Side-chain replacements in a minibinder against a HicB-like antitoxin

The target is a HicB-like antitoxin domain-containing protein from a Pseudomonadota toxin-antitoxin system, possibly just one domain of it.

Target sequence: MKFDPEAYTITIRKEEIDDEILYVGRVAEFPNISVFEEDFETARNLVIDAIKTLKNIADETHSEFPHPYLATSNEFRERASSFS

The starting design is a 94-residue minibinder: SERDEVLKRLQGAGPPPAIPMPSKDGGKAAIAFVFYDPDTDEYIHDILNIDDDANISEDVLTIRIPGEEVDTNDQRSLFRLKKRLRKAMLEFLN

Here is the predicted structure of the unmutated complex.
Amino acid sequence: MKFDPEAYTITIRKEEIDDEILYVGRVAEFPNISVFEEDFETARNLVIDAIKTLKNIADETHSEFPHPYLATSNEFRERASSFS
Amino acid sequence: SERDEVLKRLQGAGPPPAIPMPSKDGGKAAIAFVFYDPDTDEYIHDILNIDDDANISEDVLTIRIPGEEVDTNDQRSLFRLKKRLRKAMLEFLN
Repeated sequence: MKFDPEAYTITIRKEEIDDEILYVGRVAEFPNISVFEEDFETARNLVIDAIKTLKNIADETHSEFPHPYLATSNEFRERASSFS
Repeated sequence: SERDEVLKRLQGAGPPPAIPMPSKDGGKAAIAFVFYDPDTDEYIHDILNIDDDANISEDVLTIRIPGEEVDTNDQRSLFRLKKRLRKAMLEFLN
């Protein structure tokens, strides 16, 4: 499968931290990534850069690299069931 | 090398926290990997520049922060930490 950093589940949320407005970047497949930037585009680009860098490190160290989640993951089903 | 030591630590159990940041205005990015040292109760932050091909640099800036100064479950604490790391990185590159 072709590597595509944009296929991962990326969230950018506008939040207020210490009376500052920040864009918080997360990746579902990489819960260890934390991005905090004042600009949406910067936050988005840093997330993409981090995914690419982690892929290059995995290739260099001959390590497995997580695949993107599918839209029908258990996480999606759990949210839907909460309204039953 | 310092870079190779970081890569060796990354091969340990579970992926460590990763904090990407801009290295300079309009310049390359950087990334900090966070490791916990249970012997000293410190969080070790290894900061590396990222080049245009998303490869990490040979040089590493290492910052040790006492565990009592870090709350990894608090976004406010992480934001303040990122500001400290970015400031240190800019001084290291100059």

The site on the target spans a strand surface around I17 and F36, an exposed backbone edge at N32 to S34, and a helix face from T42 to T61. All structures and changes in binding described here come from computer prediction, with nothing measured at the bench. Each mutant is made from, and compared with, the running best, initially the starting design. Replacements are always in the binder.

D4E/F79Y is a far poorer predicted binder. Originally, D4 in the first helix lies near the like-charged target E60, and F79 in the second helix rests against target I17, E20, L22 and F36. The mutant cannot be placed reliably, so its contacts offer no explanation.

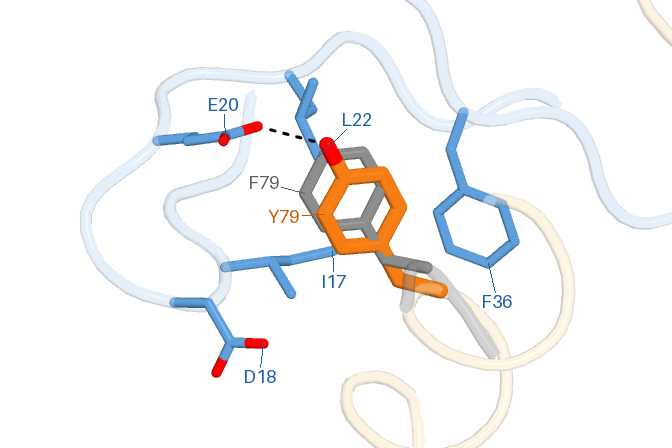
F79Y beside target I17, D18, E20, L22 and F36, with the old side chain gray, the new one orange and target residues blue. Here and below, any dashes link polar atoms that lie close in one sampled model; some don't hold up in repeat predictions, and the text doesn't count them.

With F79Y alone, computed binding also falls sharply. The added hydroxyl is enough to leave this design without a dependable pose, for reasons the contacts do not reveal.

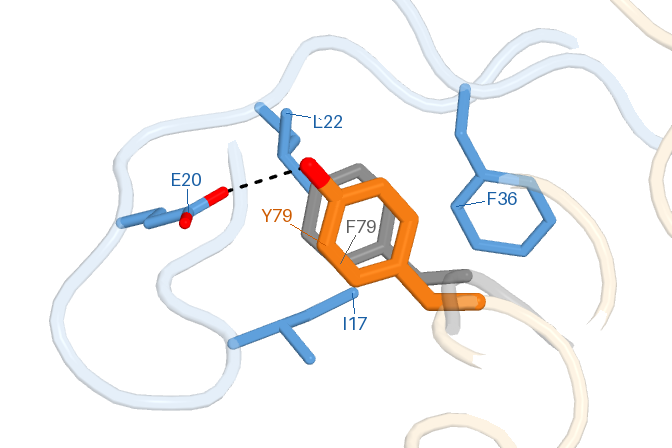
F79Y with target I17, E20, L22 and F36.

A29R/F33Y is expected to hurt greatly. In the binder's second strand, A29 only grazes target L46 and D49, while F33 covers target L54 and I57. No reliable complex emerges. Added bulk and polarity may suit this hydrophobic face poorly, but neither replacement is isolated.

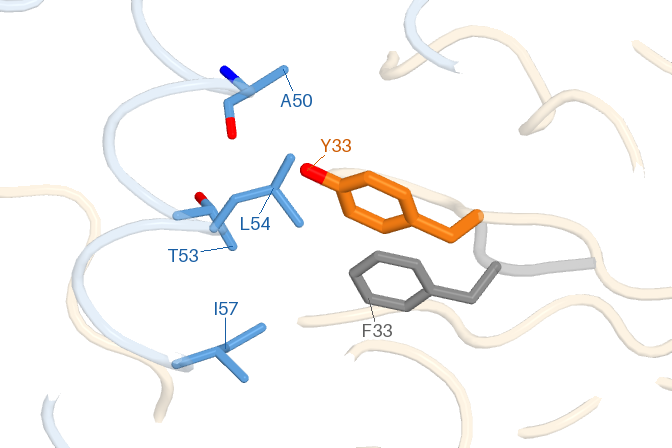
F33Y with target A50, T53, L54 and I57.

P22I/F79Y is a far better predicted binder and becomes the running best. In the first strand, P22 touches target E37 and L46, whereas I22 lies against T42 and L46. Y79 keeps the phenylalanine's partners and adds a hydrogen bond to target E20. Since F79Y alone does badly, P22I makes the difference, perhaps by seating a branched hydrophobic side chain on the target helix. Whether the tyrosine then helps or is merely tolerated is unknown.

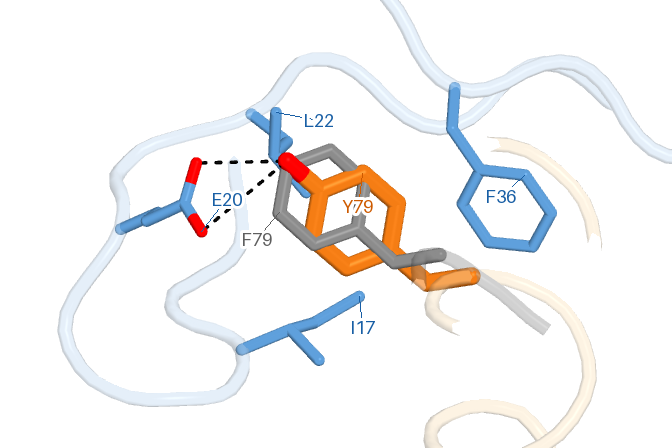
F79Y among target I17, E20, L22 and F36.

Computed binding goes down with L78Y. Either side chain at this second-helix position touches target F36, but binder Y79 now loses F36 and binder Q75 loses a hydrogen bond to target R26. The larger ring may crowd its neighbours.

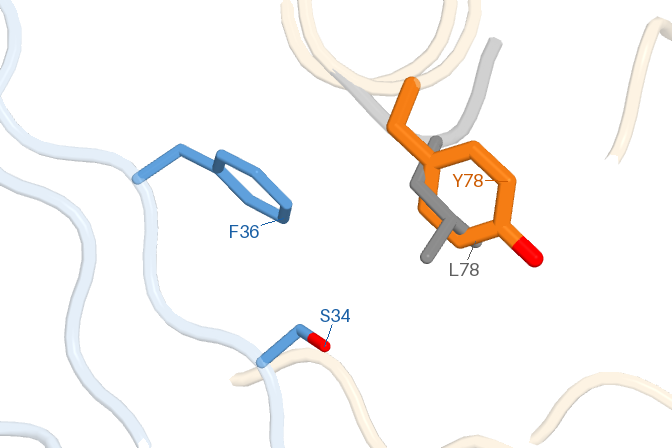
L78Y with target S34 and F36.

H45V is expected to help, and it joins P22I/F79Y in the running best. Neither residue at this third-strand position steadily touches the target, so contacts do not explain the gain. Valine favors strands and may steady the binder's fold.

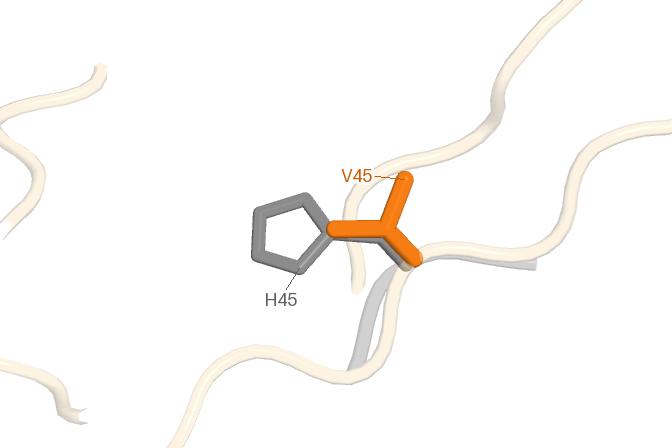
H45V, with no target residue close enough to draw.

R3K/Q75E sends computed binding far down. K3 preserves the first helix's salt bridge to target E60. In the second helix, Q75 hydrogen-bonds to target E15 and R26 and touches I17, V24 and F36, while E75 holds none of these. Backbone pairing between binder A18 and the target edge also disappears.

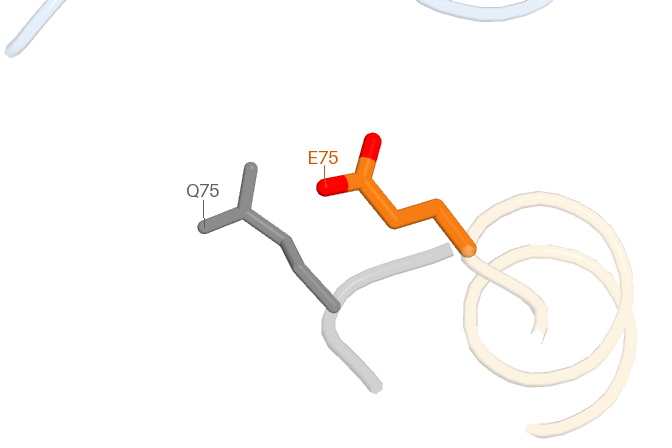
Q75E, with the old binder laid onto the new pose and no target residue near enough to draw.

Q75Y/R86H is a much poorer predicted binder. Y75 keeps most of the glutamine's partners but not target R26, and neighbouring binder R76 loses its salt bridge to target D18. Position 86 has no steady contact before or after. The ring may fit less well, though either replacement could be responsible.

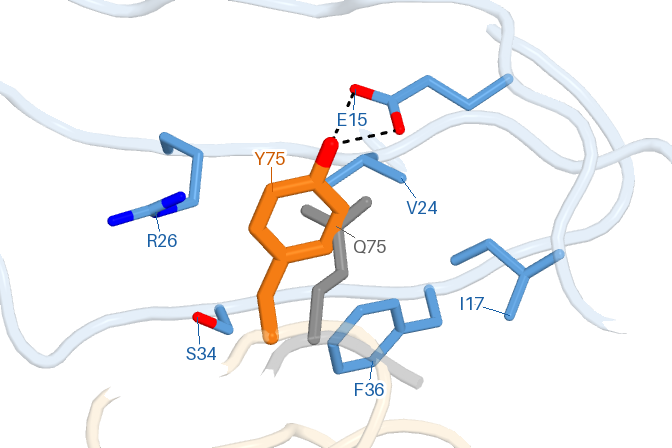
Q75Y with target E15, I17, V24, R26, S34 and F36.

Q75E by itself is expected to hurt badly. The glutamate forms a salt bridge with target R26 and still touches F36, but gives up E15, I17 and V24. Glutamine's amide both donates and accepts hydrogen bonds, which probably suits a spot between an acid and a base, whereas a carboxylate would repel target E15.

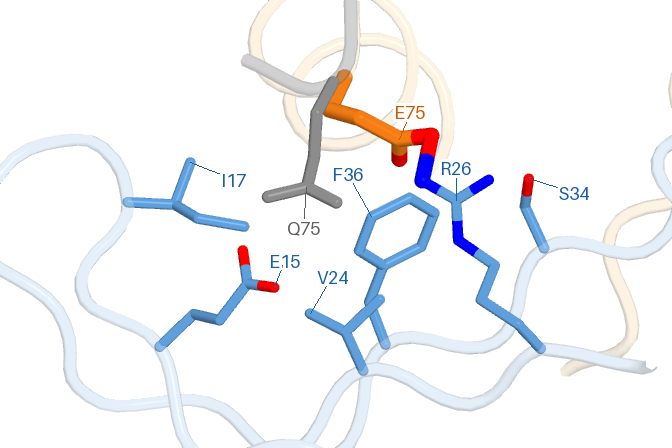
Q75E with target E15, I17, V24, R26, S34 and F36.

With V6F, computed binding drops steeply. V6 in the first helix has no steady target contact. F6 reaches target I57, but binder L7 loses that same residue and binder A18 loses its backbone bond to target N32. The new contact seems to displace established ones.

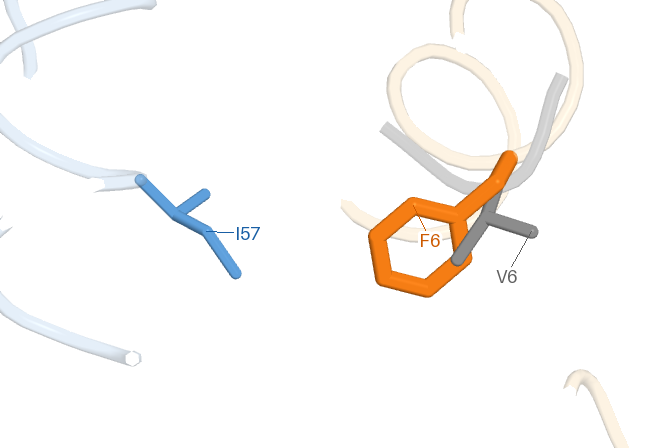
V6F with target I57.

P20I leaves computed binding about the same. P20 in the first strand nestles among target I33, V35, L46 and A50. I20 instead touches target N32, I33 and L54, and takes over binder A18's backbone bonds to N32 and S34. Unlike proline, isoleucine has a backbone NH, which may permit this shifted pairing. The replacement is not kept.

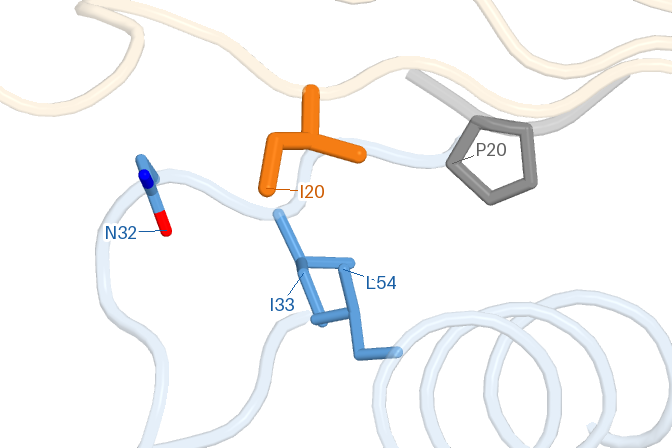
P20I with target N32, I33 and L54, the old binder laid onto the new pose.

Q11I/R76L is a far poorer predicted binder. Beforehand, Q11 in the first helix touches target T61, and R76 in the second lies along target I17 and pairs with D18. The mutant has no trustworthy pose, and the two effects cannot be separated here.

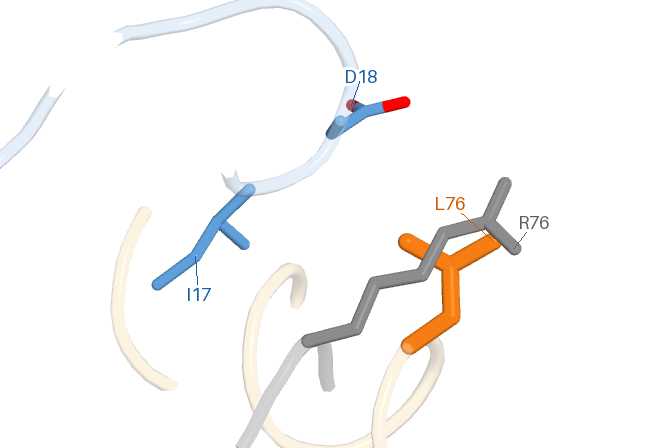
R76L with target I17 and D18.

E5R is expected to hurt a great deal. This first-helix position has no steady target contact in either form, yet binder P16 loses its bond to target N32, and binder P20 leaves target L46 and A50. The charge reversal presumably acts indirectly.

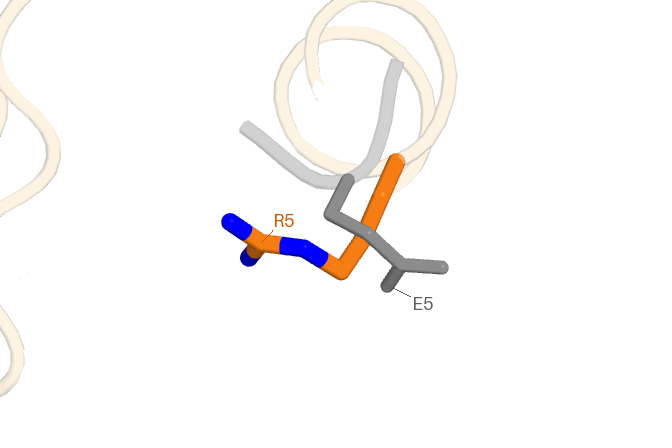
E5R, with no target residue within drawing range.

R3K alone lowers computed binding sharply. Lysine retains the salt bridge to target E60, binder L7 gains target E60 and T61, and binder Q75 loses target V24. These modest shifts do not explain so large a drop.

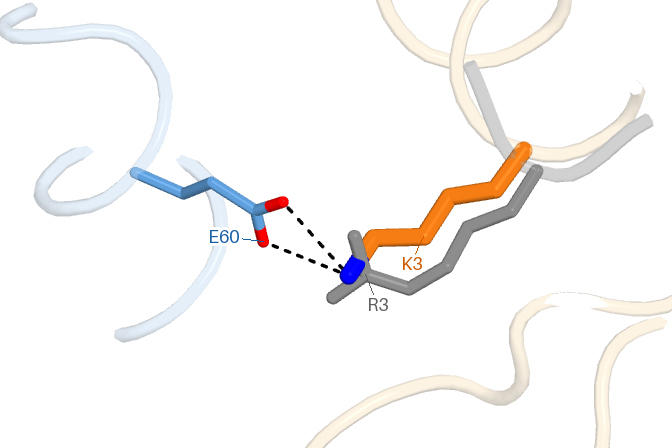
R3K with target E60.

Q11L makes a much poorer predicted binder. Where glutamine meets target T61, leucine leaves no reliable complex. Both hydrophobic residues tried here come with that result, suggesting a need for polarity, although only leucine is tested alone.

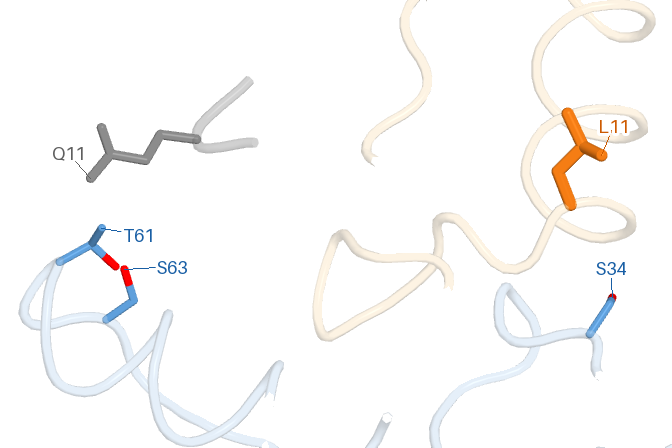
Q11L with target S34, T61 and S63, the mutant laid onto the earlier design's pose.

For A18S/R80M, computed binding goes far down. A18 in the first strand pairs with the backbone of target N32 and S34 and touches I33, while S18 has only a bond to N32. In the second helix, M80 lacks the arginine's salt bridge to target D18. Either loss could matter.

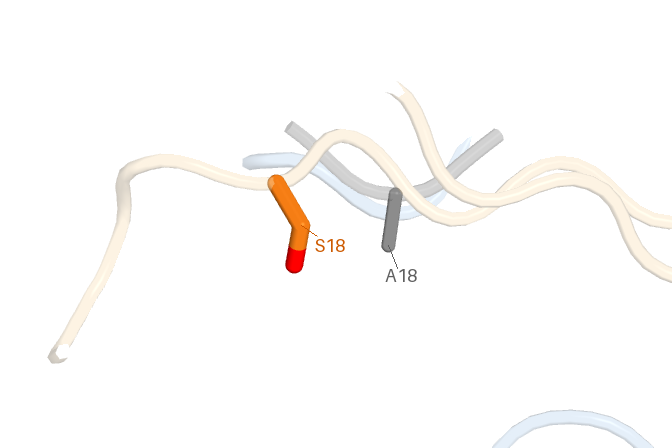
A18S, with the old binder laid onto the new pose and no target residue close enough to show.

A54S is expected to make little difference and is not kept. This loop residue still touches target K52 and bonds through its backbone to T53 and N56, which probably explains why another small side chain serves.

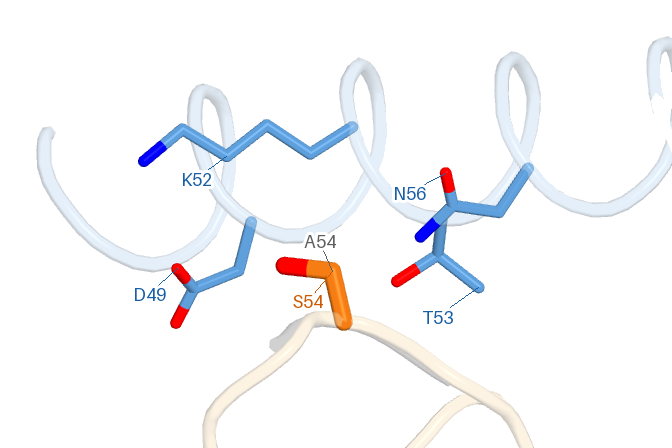
A54S with target D49, K52, T53 and N56.

Computed binding holds roughly steady with R76A, and the running best stands. Alanine only brushes target I17 and D18, so the arginine's salt bridge appears dispensable, perhaps because binder R80 also pairs with D18.

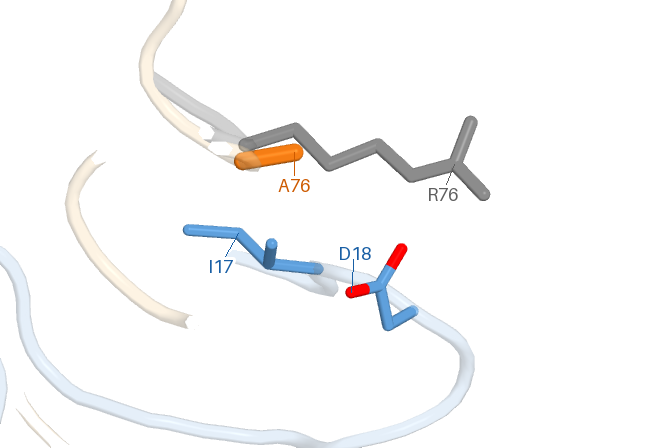
R76A with target I17 and D18.

P20I/M21L is about as good a predicted binder as the running best and is not carried forward. I20 again takes over the backbone pairing from binder A18. M21 only skims target E37 and L46, while L21 rests on target S34, with no evident net benefit.

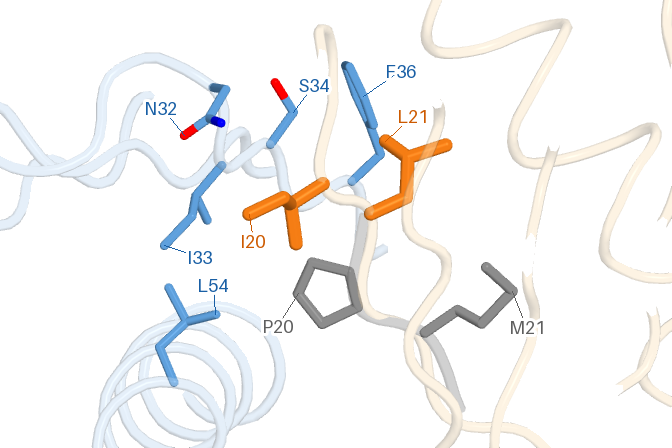
P20I/M21L with target N32, I33, S34, F36 and L54, the old binder laid onto the new pose.

The best design overall is P22I/H45V/F79Y, a far better predicted binder than the start, with a confidently modelled interface.

Final sequence: SERDEVLKRLQGAGPPPAIPMISKDGGKAAIAFVFYDPDTDEYIVDILNIDDDANISEDVLTIRIPGEEVDTNDQRSLYRLKKRLRKAMLEFLN

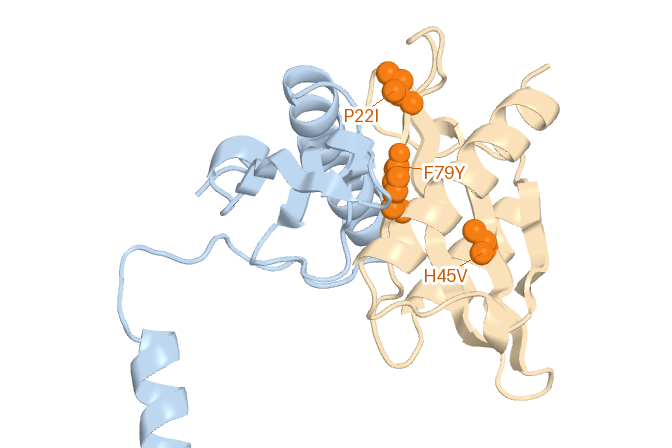
The final complex, with the target pale blue, the binder pale orange and side chains that differ from the start as orange spheres.

The predictions favor a binder strand that pairs with the target's N32 to S34 edge, here through A18, while nonpolar residues at binder 20 and 22 meet the target helix. Binder L7, L10 and F33 supply hydrophobic cover around target I57, with arginine preferred at binder 3 and glutamine at 11. On the target's strands, the predictions favor a neutral amide at binder 75, leucine at 78 and an aromatic ring at 79, where tyrosine fares well only alongside I22. Binder R80, K82 and K83 meet the surrounding acids. Away from the interface, valine is preferred to histidine at binder 45, while at the interface 54 tolerates serine and 76 alanine. The binder changes to avoid, as modelled, are aromatic bulk at 6 or 78, an acid at 75, lysine at 3, leucine at 11 and charge reversal at 5.